Designing a nanobody against a Budviciaceae carrier domain

The target is a carrier domain-containing protein from Budviciaceae, possibly just one domain of it: MDYLQQSKTILSGCLSVPVDRIEADSTLEGLKPGLDSVTFASIMMEVERRVKKEVPAAEWLDLETAADLARILERHGRE

The starting binder is a nanobody: QVQLVESGGGLVQAGGSLRLSCAASGRTSSIKVTGWFRQAPGKEREFVAAINLSGGTTYYADSVKGRFTISRDNAKNTVYLQMNSLKPEDTAVYYCAAGRWGVGVLNEDWYKYWGQGTQVTVSS

Modelled complex:
Amino acid sequence: MDYLQQSKTILSGCLSVPVDRIEADSTLEGLKPGLDSVTFASIMMEVERRVKKEVPAAEWLDLETAADLARILERHGRE
Amino acid sequence: QVQLVESGGGLVQAGGSLRLSCAASGRTSSIKVTGWFRQAPGKEREFVAAINLSGGTTYYADSVKGRFTISRDNAKNTVYLQMNSLKPEDTAVYYCAAGRWGVGVLNEDWYKYWGQGTQVTVSS
């Protein structure tokens, strides 16, 4: 499983940003200045749909980059 | 990093009013919501009120609706809690908290940054 590619795919769809513009160190707020709670919730929903479970709030508090999102997908996606 | 400092706590008679302030400093552009929580002696910390900093949407616990008003001054990076018609049951340490994503606003687990608290005491 290429979790970084999954992360980029999720962010591309939810933020309306071309996938080829997303790097591992791209920040969510850098990709979408003014990212609102509805858009953030759509990212959470898509991650949780793919991993088939709720991801605890603590995992989201330190989320900054596409690589961070990939780590959430990897940690929870193996089940 | 974000630092939050509460002020405005004190002693007031039942029926009185207080205004709490929460001043934010540091990387304040990263916070989307500011909330107030309170903890009375021997009780769990509970949600009081929150405000979304971009759209101004407000949230209140049922126990304070109609008596407390949350507001903001984005230019000063400050959020206010106007507390009217205070009751002895409102006695608590009040904490200001800030969340990055604006989700789960009633749930303290979604707040990354916390102030050290300000005491509010309502005497009968």
């Amino acid at each position: 499983m290429d979790y970084l590619q999954q992360s980029k795919t999720i962010l591309s769809g939810c933020l309306s940003v071309p996938v080829d513009r997303i790097e591992a160190d791209s920040t969510l707020e850098g990709l979408k200045p003014g990212l609102d709670s509805v858009t953030f919730a759509s990212i959470m929903m898509e991650v949780e749909r793919r991993v088939k479970k709720e991801v605890p709030a603590a995992e989201w508090l330190d989320l900054e980059t596409a690589a961070d999102l990939a780590r959430i997908l990897e940690r929870h996606g193996r089940e | 990093q974000v630092q939050l400092v509460e002020s405005g706590g004190g002693l007031v008679q039942a029926g009185g009013s207080l205004r709490l302030s929460c001043a934010a400093s540091g990387r304040t552009s990263s916070i989307k919501v500011t909330g107030w929580f309170r903890q009375a002696p021997g009780k769990e910390r509970e949600f009081v009120a929150a405000i979304n900093l971009s759209g101004g949407t407000t949230y209140y616990a049922d126990s304070v609706k109609g008596r407390f008003t949350i507001s903001r001054d984005n230019a000063k990076n400050t959020v206010y809690l106007q507390m009217n018609s205070l009751k002895p049951e409102d006695t608590a340490v009040y904490y200001c908290a800030a969340g990055r994503w604006g989700v789960g606003v009633l749930n303290e687990d979604w707040y990354k940054y916390w102030g050290q608290g300000t005491q509010v005491t309502v005497s009968s």

Residues are numbered sequentially along each chain, without an antibody numbering scheme. Every structure and outcome here comes from computational prediction rather than measurement.

The site combines the target's helical residues S37, F40, A41, M44, A57, W60 and L61 with loop residues L28, E29, L35, D36, D62, L63 and E64, placing nonpolar side chains beside acidic ones. The nanobody initially meets it through K32 in CDR1 and R100, W101, V103, W110 and K112 in CDR3. All mutations are in the nanobody, and each variant is built on and compared with the baseline, the best design so far.

What does S30K/R100H do to the starting design? It ranks lower, so the baseline stays. In CDR1, S30 only grazes the target's E29, whereas K30 forms a salt bridge with E64. In CDR3, however, R100 has salt bridges to the target's E29 and E64 and hydrogen bonds to the backbone of L61 and L63, while H100 merely brushes those leucines. Histidine is shorter and mostly uncharged, and its losses probably outweigh the lysine's gain.

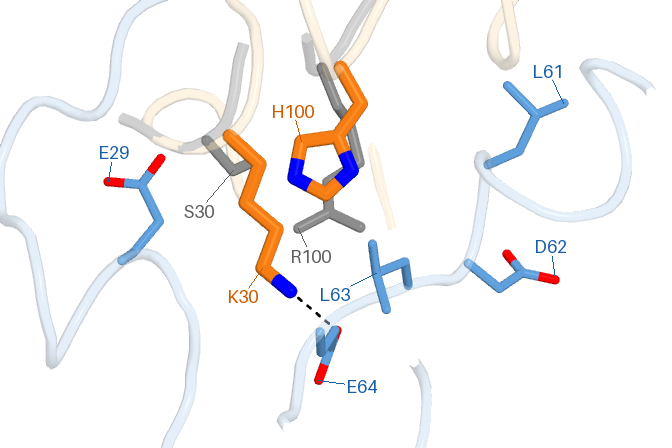
R100H and S30K near target E29, L61, L63 and E64, with old side chains gray, new ones orange and target residues blue. Only one of the repeated predictions is pictured each time, with dashes for its possible hydrogen bonds; only those that persist from model to model count as bonds in the text.

How does S29F/W101Y fare? Predicted affinity is far lower, and the variant is dropped. The model cannot place it reliably on the target. The binder's S29 has no stable contact to lose, but W101 lies against the target's L35, F40 and L63 and hydrogen bonds to the backbone of W60. Losing the large indole ring is a plausible cause, although the added phenylalanine may contribute.

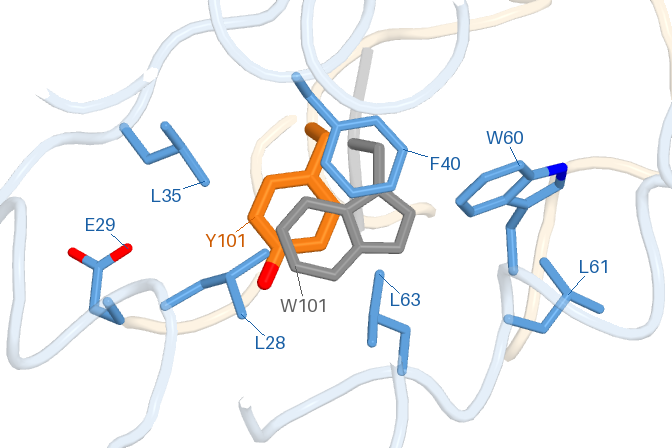
W101Y among target L35, F40, W60 and L63.

What follows from V103Q/W110L in CDR3? This variant ranks far worse, with no dependable binding position, and is discarded. In the baseline, V103 rests on the target's F40, and W110 covers F40, M44, A57 and W60. Glutamine brings a polar group to this oily surface and leucine covers less of it, so either could be responsible.

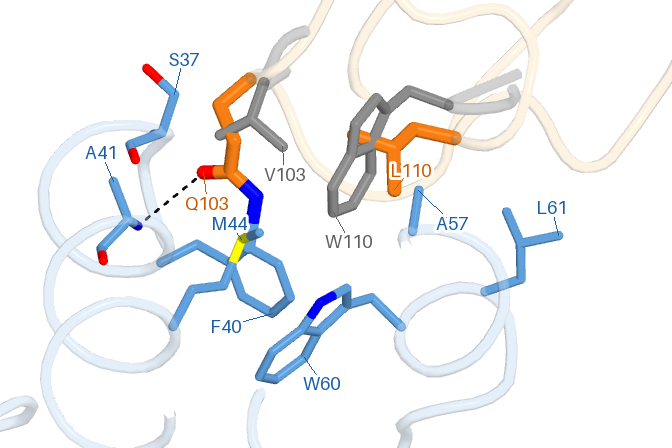
W110L and V103Q beside target F40, M44, A57 and W60.

What is the effect of N52Q/V103G? It is expected to reduce affinity greatly and is not kept. Again the modelled placement is uncertain. N52, in CDR2, only skims the target's S37, while glycine at 103 removes the side chain that meets F40 and makes the loop more flexible. The glycine seems the likelier cause, but it is not tested alone.

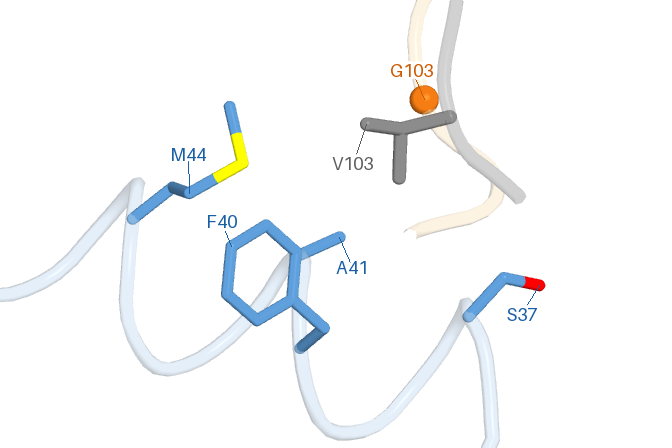
V103G near target S37, F40, A41 and M44.

How does N52R/K112R compare? It ranks higher and becomes the baseline. R52 makes no persistent contact in this model, where N52 grazed the target's S37. R112 keeps the lysine's salt bridge to the target's D62 and also lies against L61 and D62. Arginine's broad, flat end may let it pair charges and cover surface together, though the credit belongs to the two mutations jointly.

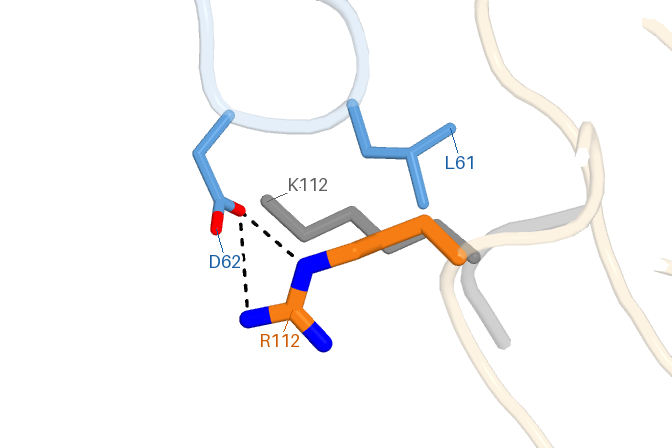
K112R beside target L61 and D62.

What happens with S30R/G104Y? Predicted affinity is higher, and both mutations are carried forward. Neither original residue has a stable contact in the baseline. R30 now forms salt bridges with the target's E29 and E64, while Y104, in CDR3, lightly touches M44. Elsewhere, the binder's R27 loses a salt bridge to E64 and W110 loses contact with F40. The arginine's charge pairing is the most visible gain, but the tyrosine may help too.

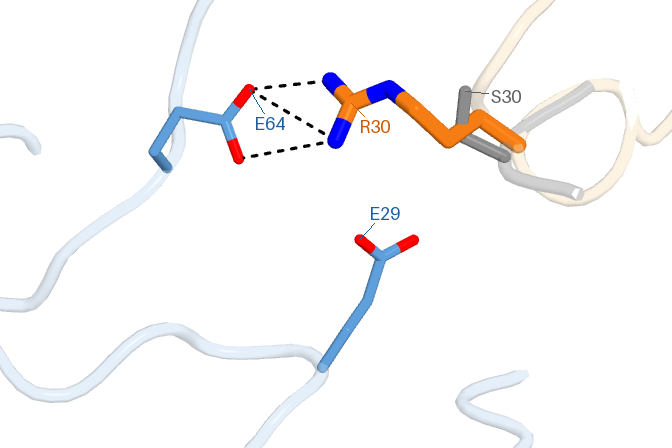
S30R near target E29 and E64.

Where does R100H/W110F rank? It ranks worse and is set aside. H100 manages a hydrogen bond to the target's E29 but lacks the arginine's salt bridges and backbone bonds. F110 retains the tryptophan's contacts with M44, A57 and W60. Nearby, the binder's W101 gains contact with L28 and E29, and V103 moves from F40 to M44. The contacts point mainly to the loss of R100.

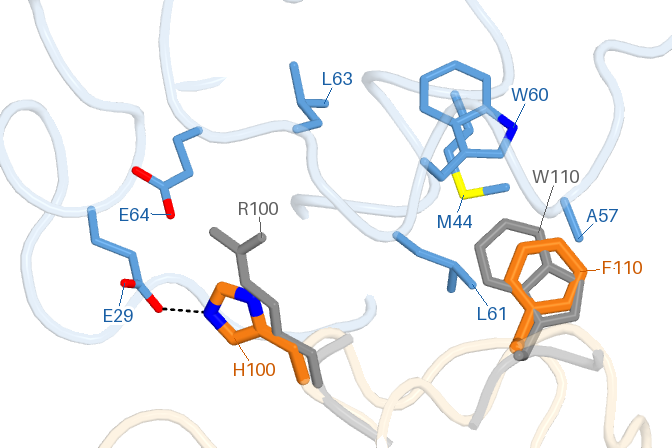
W110F and R100H with target E29, M44, A57, W60 and E64.

What does W101D do by itself? It gives a far poorer predicted binder that the model cannot position reliably, so W101 stays. In this baseline, the tryptophan contacts the target's L35 and F40, hydrogen bonds to the backbone of W60, and uses its own backbone to bond with S37. Aspartate probably fails because it puts a small, charged group in a nonpolar spot flanked by other acids. This single mutation shows directly that position 101 matters to the prediction.

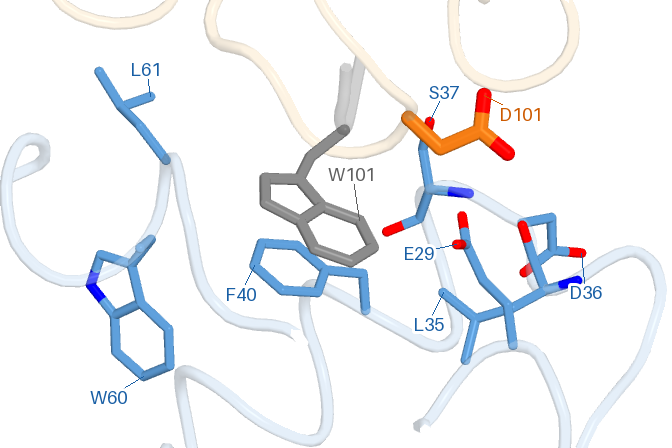
W101D superimposed on the baseline pose, near target L35, S37, F40 and W60.

How does T57S/W101Y turn out? It ranks far lower and is rejected. Position 57, in the binder's CDR2, has no lasting contact with either side chain. Y101 still meets the target's L35 and F40, but it bonds to the backbone of L63, and the bonds to W60 and S37 disappear. V103 gains contact with S37. With the earlier W101Y variant, this suggests that an aromatic ring is not enough, and that tryptophan's shape and ring NH matter.

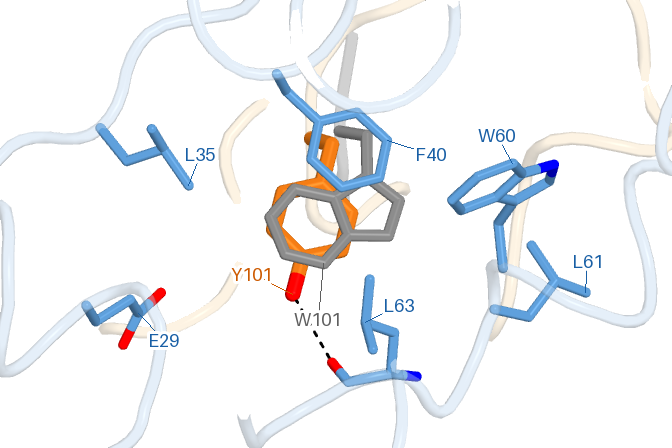
W101Y with target L35, F40, W60 and L63.

What comes of R100Y/V103I? The pair is expected to reduce affinity, and the baseline is unchanged. I103 extends the valine's contact with the target's F40 to S37 and M44, and W110 regains F40. But Y100 keeps none of the arginine's interactions, and the binder's R52 loses a hydrogen bond to S37 that it makes in this baseline. The extra nonpolar contact apparently cannot make up for the lost polar bonds.

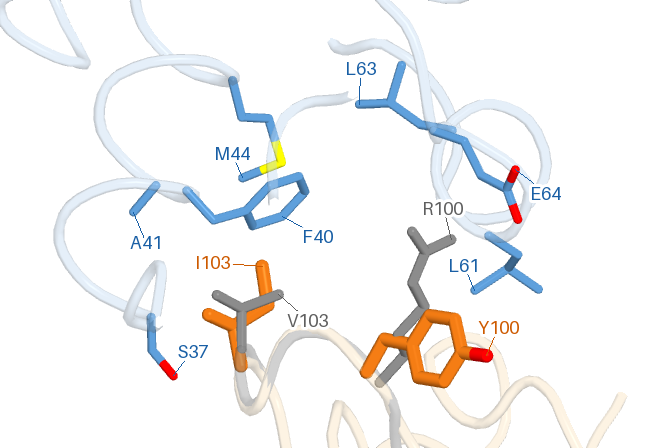
V103I and R100Y with target S37, F40, M44 and E64.

What is predicted for W101K/G102A? The variant ranks far worse, has no credible docked position, and is dropped. Lysine's charge might seem to suit an acidic target, but its thin chain is unlikely to replace the indole against the target's L35 and F40. Alanine may also disturb the loop where the binder's G102 bonds through its backbone to S37.

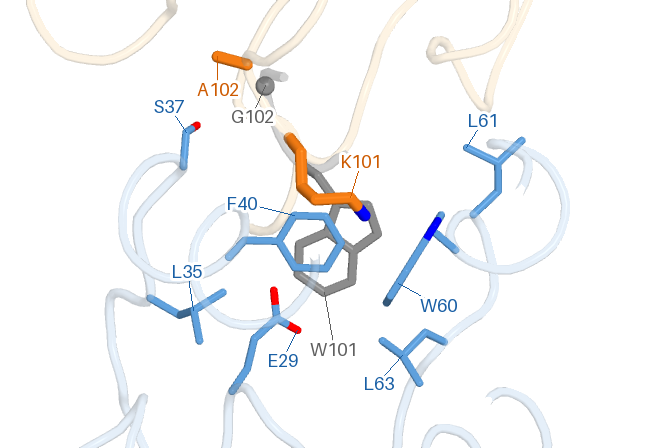
W101K and G102A superimposed on the baseline pose, near target L35, S37, F40 and W60.

What does G99N in CDR3 change? It is expected to enhance affinity and joins the baseline. Neither glycine nor asparagine holds a contact with the target, so direct interactions do not explain the result. Elsewhere, the binder's K32 gains contact with the target's D36, and W110 recovers F40. Replacing a flexible glycine may settle the loop into a more suitable shape.

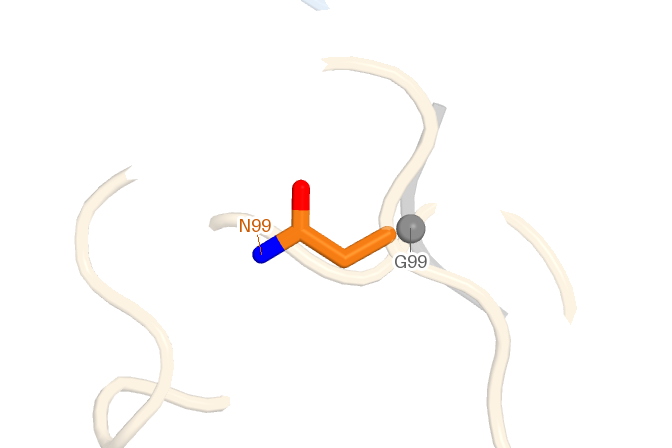
G99N, with no target residue close enough to be drawn.

How does R52H/R112H perform? Predicted affinity is lower, so both arginines stay. H52 only brushes the target's S37, to which R52 hydrogen bonds. H112 keeps contact with L61 but loses the salt bridge to D62. The binder's R30 also loses its bridge to E29, and K32 leaves D36. Histidine probably lacks the reach and charge these interactions need.

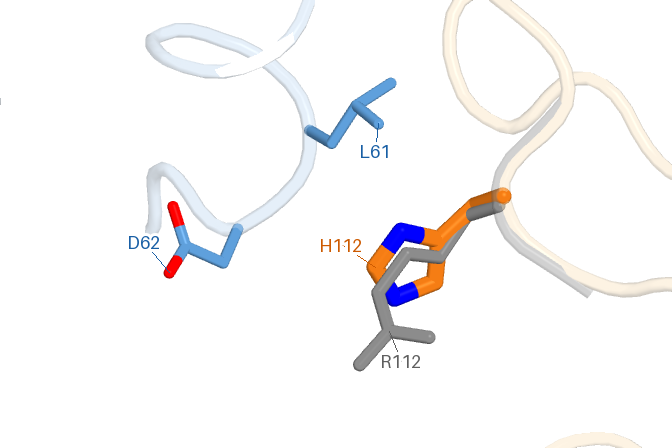
R112H beside target L61 and D62.

What about R30P/R112M? This is a far poorer predicted binder, with no trustworthy placement, and it is not retained. Neither new residue can form the baseline's salt bridges, from R30 to the target's E29 and E64 and from R112 to D62. Proline may also distort CDR1, so lost charge is not the only possible explanation.

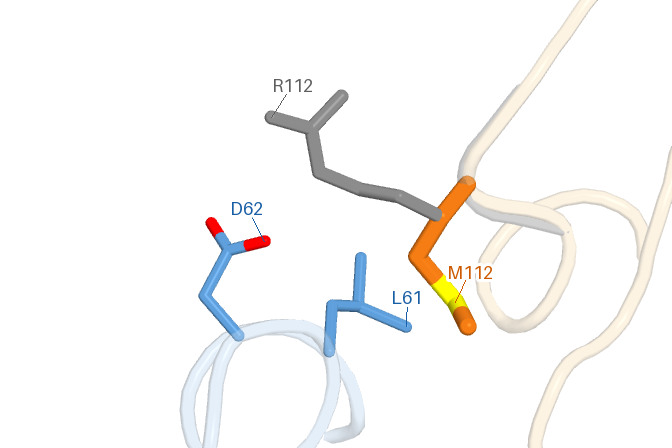
R112M superimposed on the baseline pose, beside target L61 and D62.

What results from K32L/W101Q? It ranks far lower and is discarded. The nanobody shifts on the target. L32 touches the target's E29, giving up the lysine's contact with D36 and bond to the L35 backbone. Q101 meets F40 and L61 and bonds to the backbone of W60, L61 and L63, but leaves L35. The binder's R100 gains a bridge to D62, and V103 meets D36 and S37, while R30 and R100 lose their bridges to E29 and R52 its bond to S37. New hydrogen bonds apparently do not compensate for the disrupted fit.

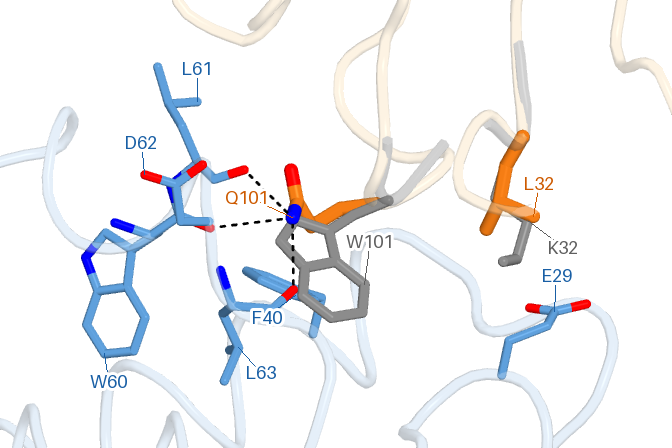
W101Q and K32L near target E29, F40, W60 and L61, with the previous binder superimposed on the new pose.

How does Y104R/W110S rank? It ranks far worse, leaving the baseline in place. R104 turns a glancing touch on the target's M44 into firm contact and adds a salt bridge to E48. S110, however, only grazes A57 and L61, where tryptophan covered F40, M44, A57 and W60. Elsewhere, W101 gains E29 and V103 gains M44, but K32 loses D36 and R100 its bond to L61. Uncovering the nonpolar patch probably costs more than the new bridge returns.

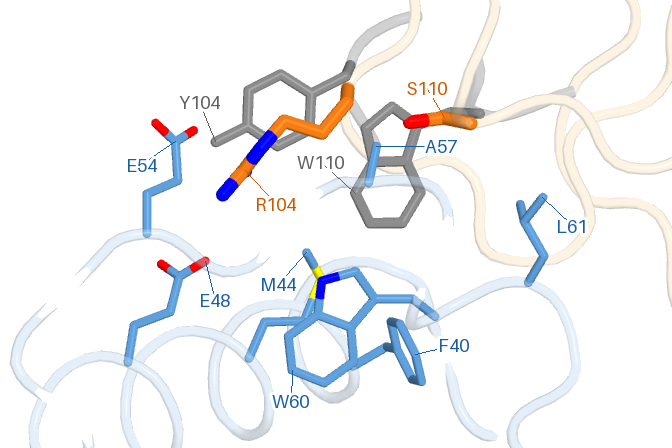
W110S and Y104R with target F40, M44, E48, A57 and W60.

What does Y104D/D109M do? It is expected to reduce affinity sharply and is not adopted. D104 loses the tyrosine's light touch on the target's M44, while M109 brushes A57 and L61 just as the aspartate did. The binder's G102 gains a backbone bond to S37, and K32 loses D36. These small changes do not explain so large a drop, though an acid near the target's E48 might be repelled.

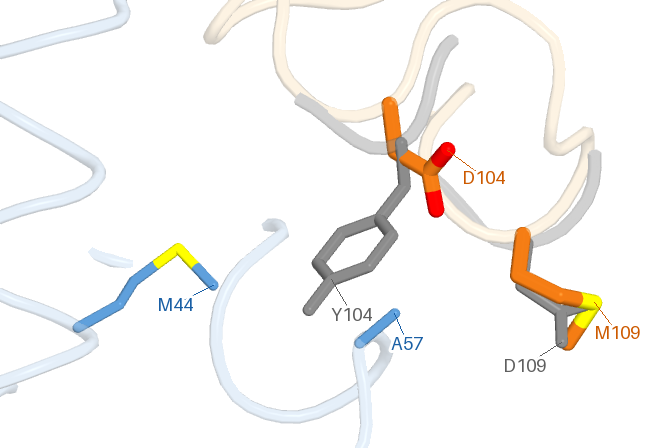
D109M and Y104D near target M44 and A57.

The best design overall carries S30R/N52R/G99N/G104Y/K112R. It ranks far better than the start and has a confidently predicted interface.

Its sequence is: QVQLVESGGGLVQAGGSLRLSCAASGRTSRIKVTGWFRQAPGKEREFVAAIRLSGGTTYYADSVKGRFTISRDNAKNTVYLQMNSLKPEDTAVYYCAANRWGVYVLNEDWYRYWGQGTQVTVSS

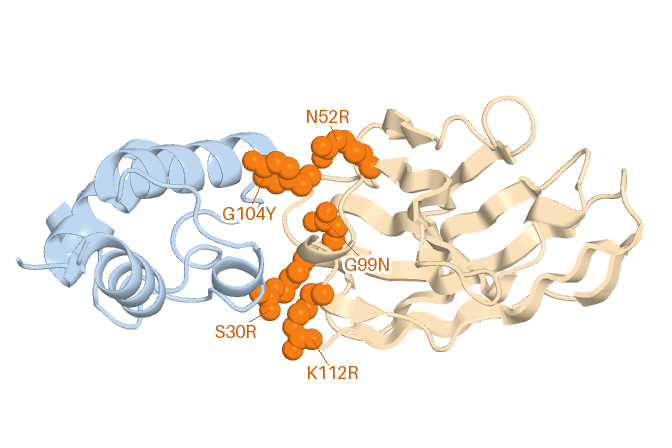
The whole final complex, with the target pale blue, the binder pale orange and side chains that differ from the start as orange spheres.

The predictions favor a binder with a nonpolar center and a positively charged rim. At the center, W101 covers the target's L35 and F40 and bonds to the W60 backbone, and every variant replacing it ranks far lower. Position 110 appears to need a large aromatic group over F40, M44, A57 and W60, and position 103 a nonpolar one such as valine on F40.

Around the rim, the predictions favor binder arginines at 30 and 100 for the target's E29 and E64, at 112 for D62 and at 52 for S37, with K32 beside L35 and D36. They also favor N99, probably for loop shape, and accommodate Y104. Most of these preferences come from paired mutations and remain inferences. The changes to avoid are shrinking either interface tryptophan, putting polar groups on the nonpolar patch, and trading the arginines for neutral side chains, even when new contacts appear elsewhere.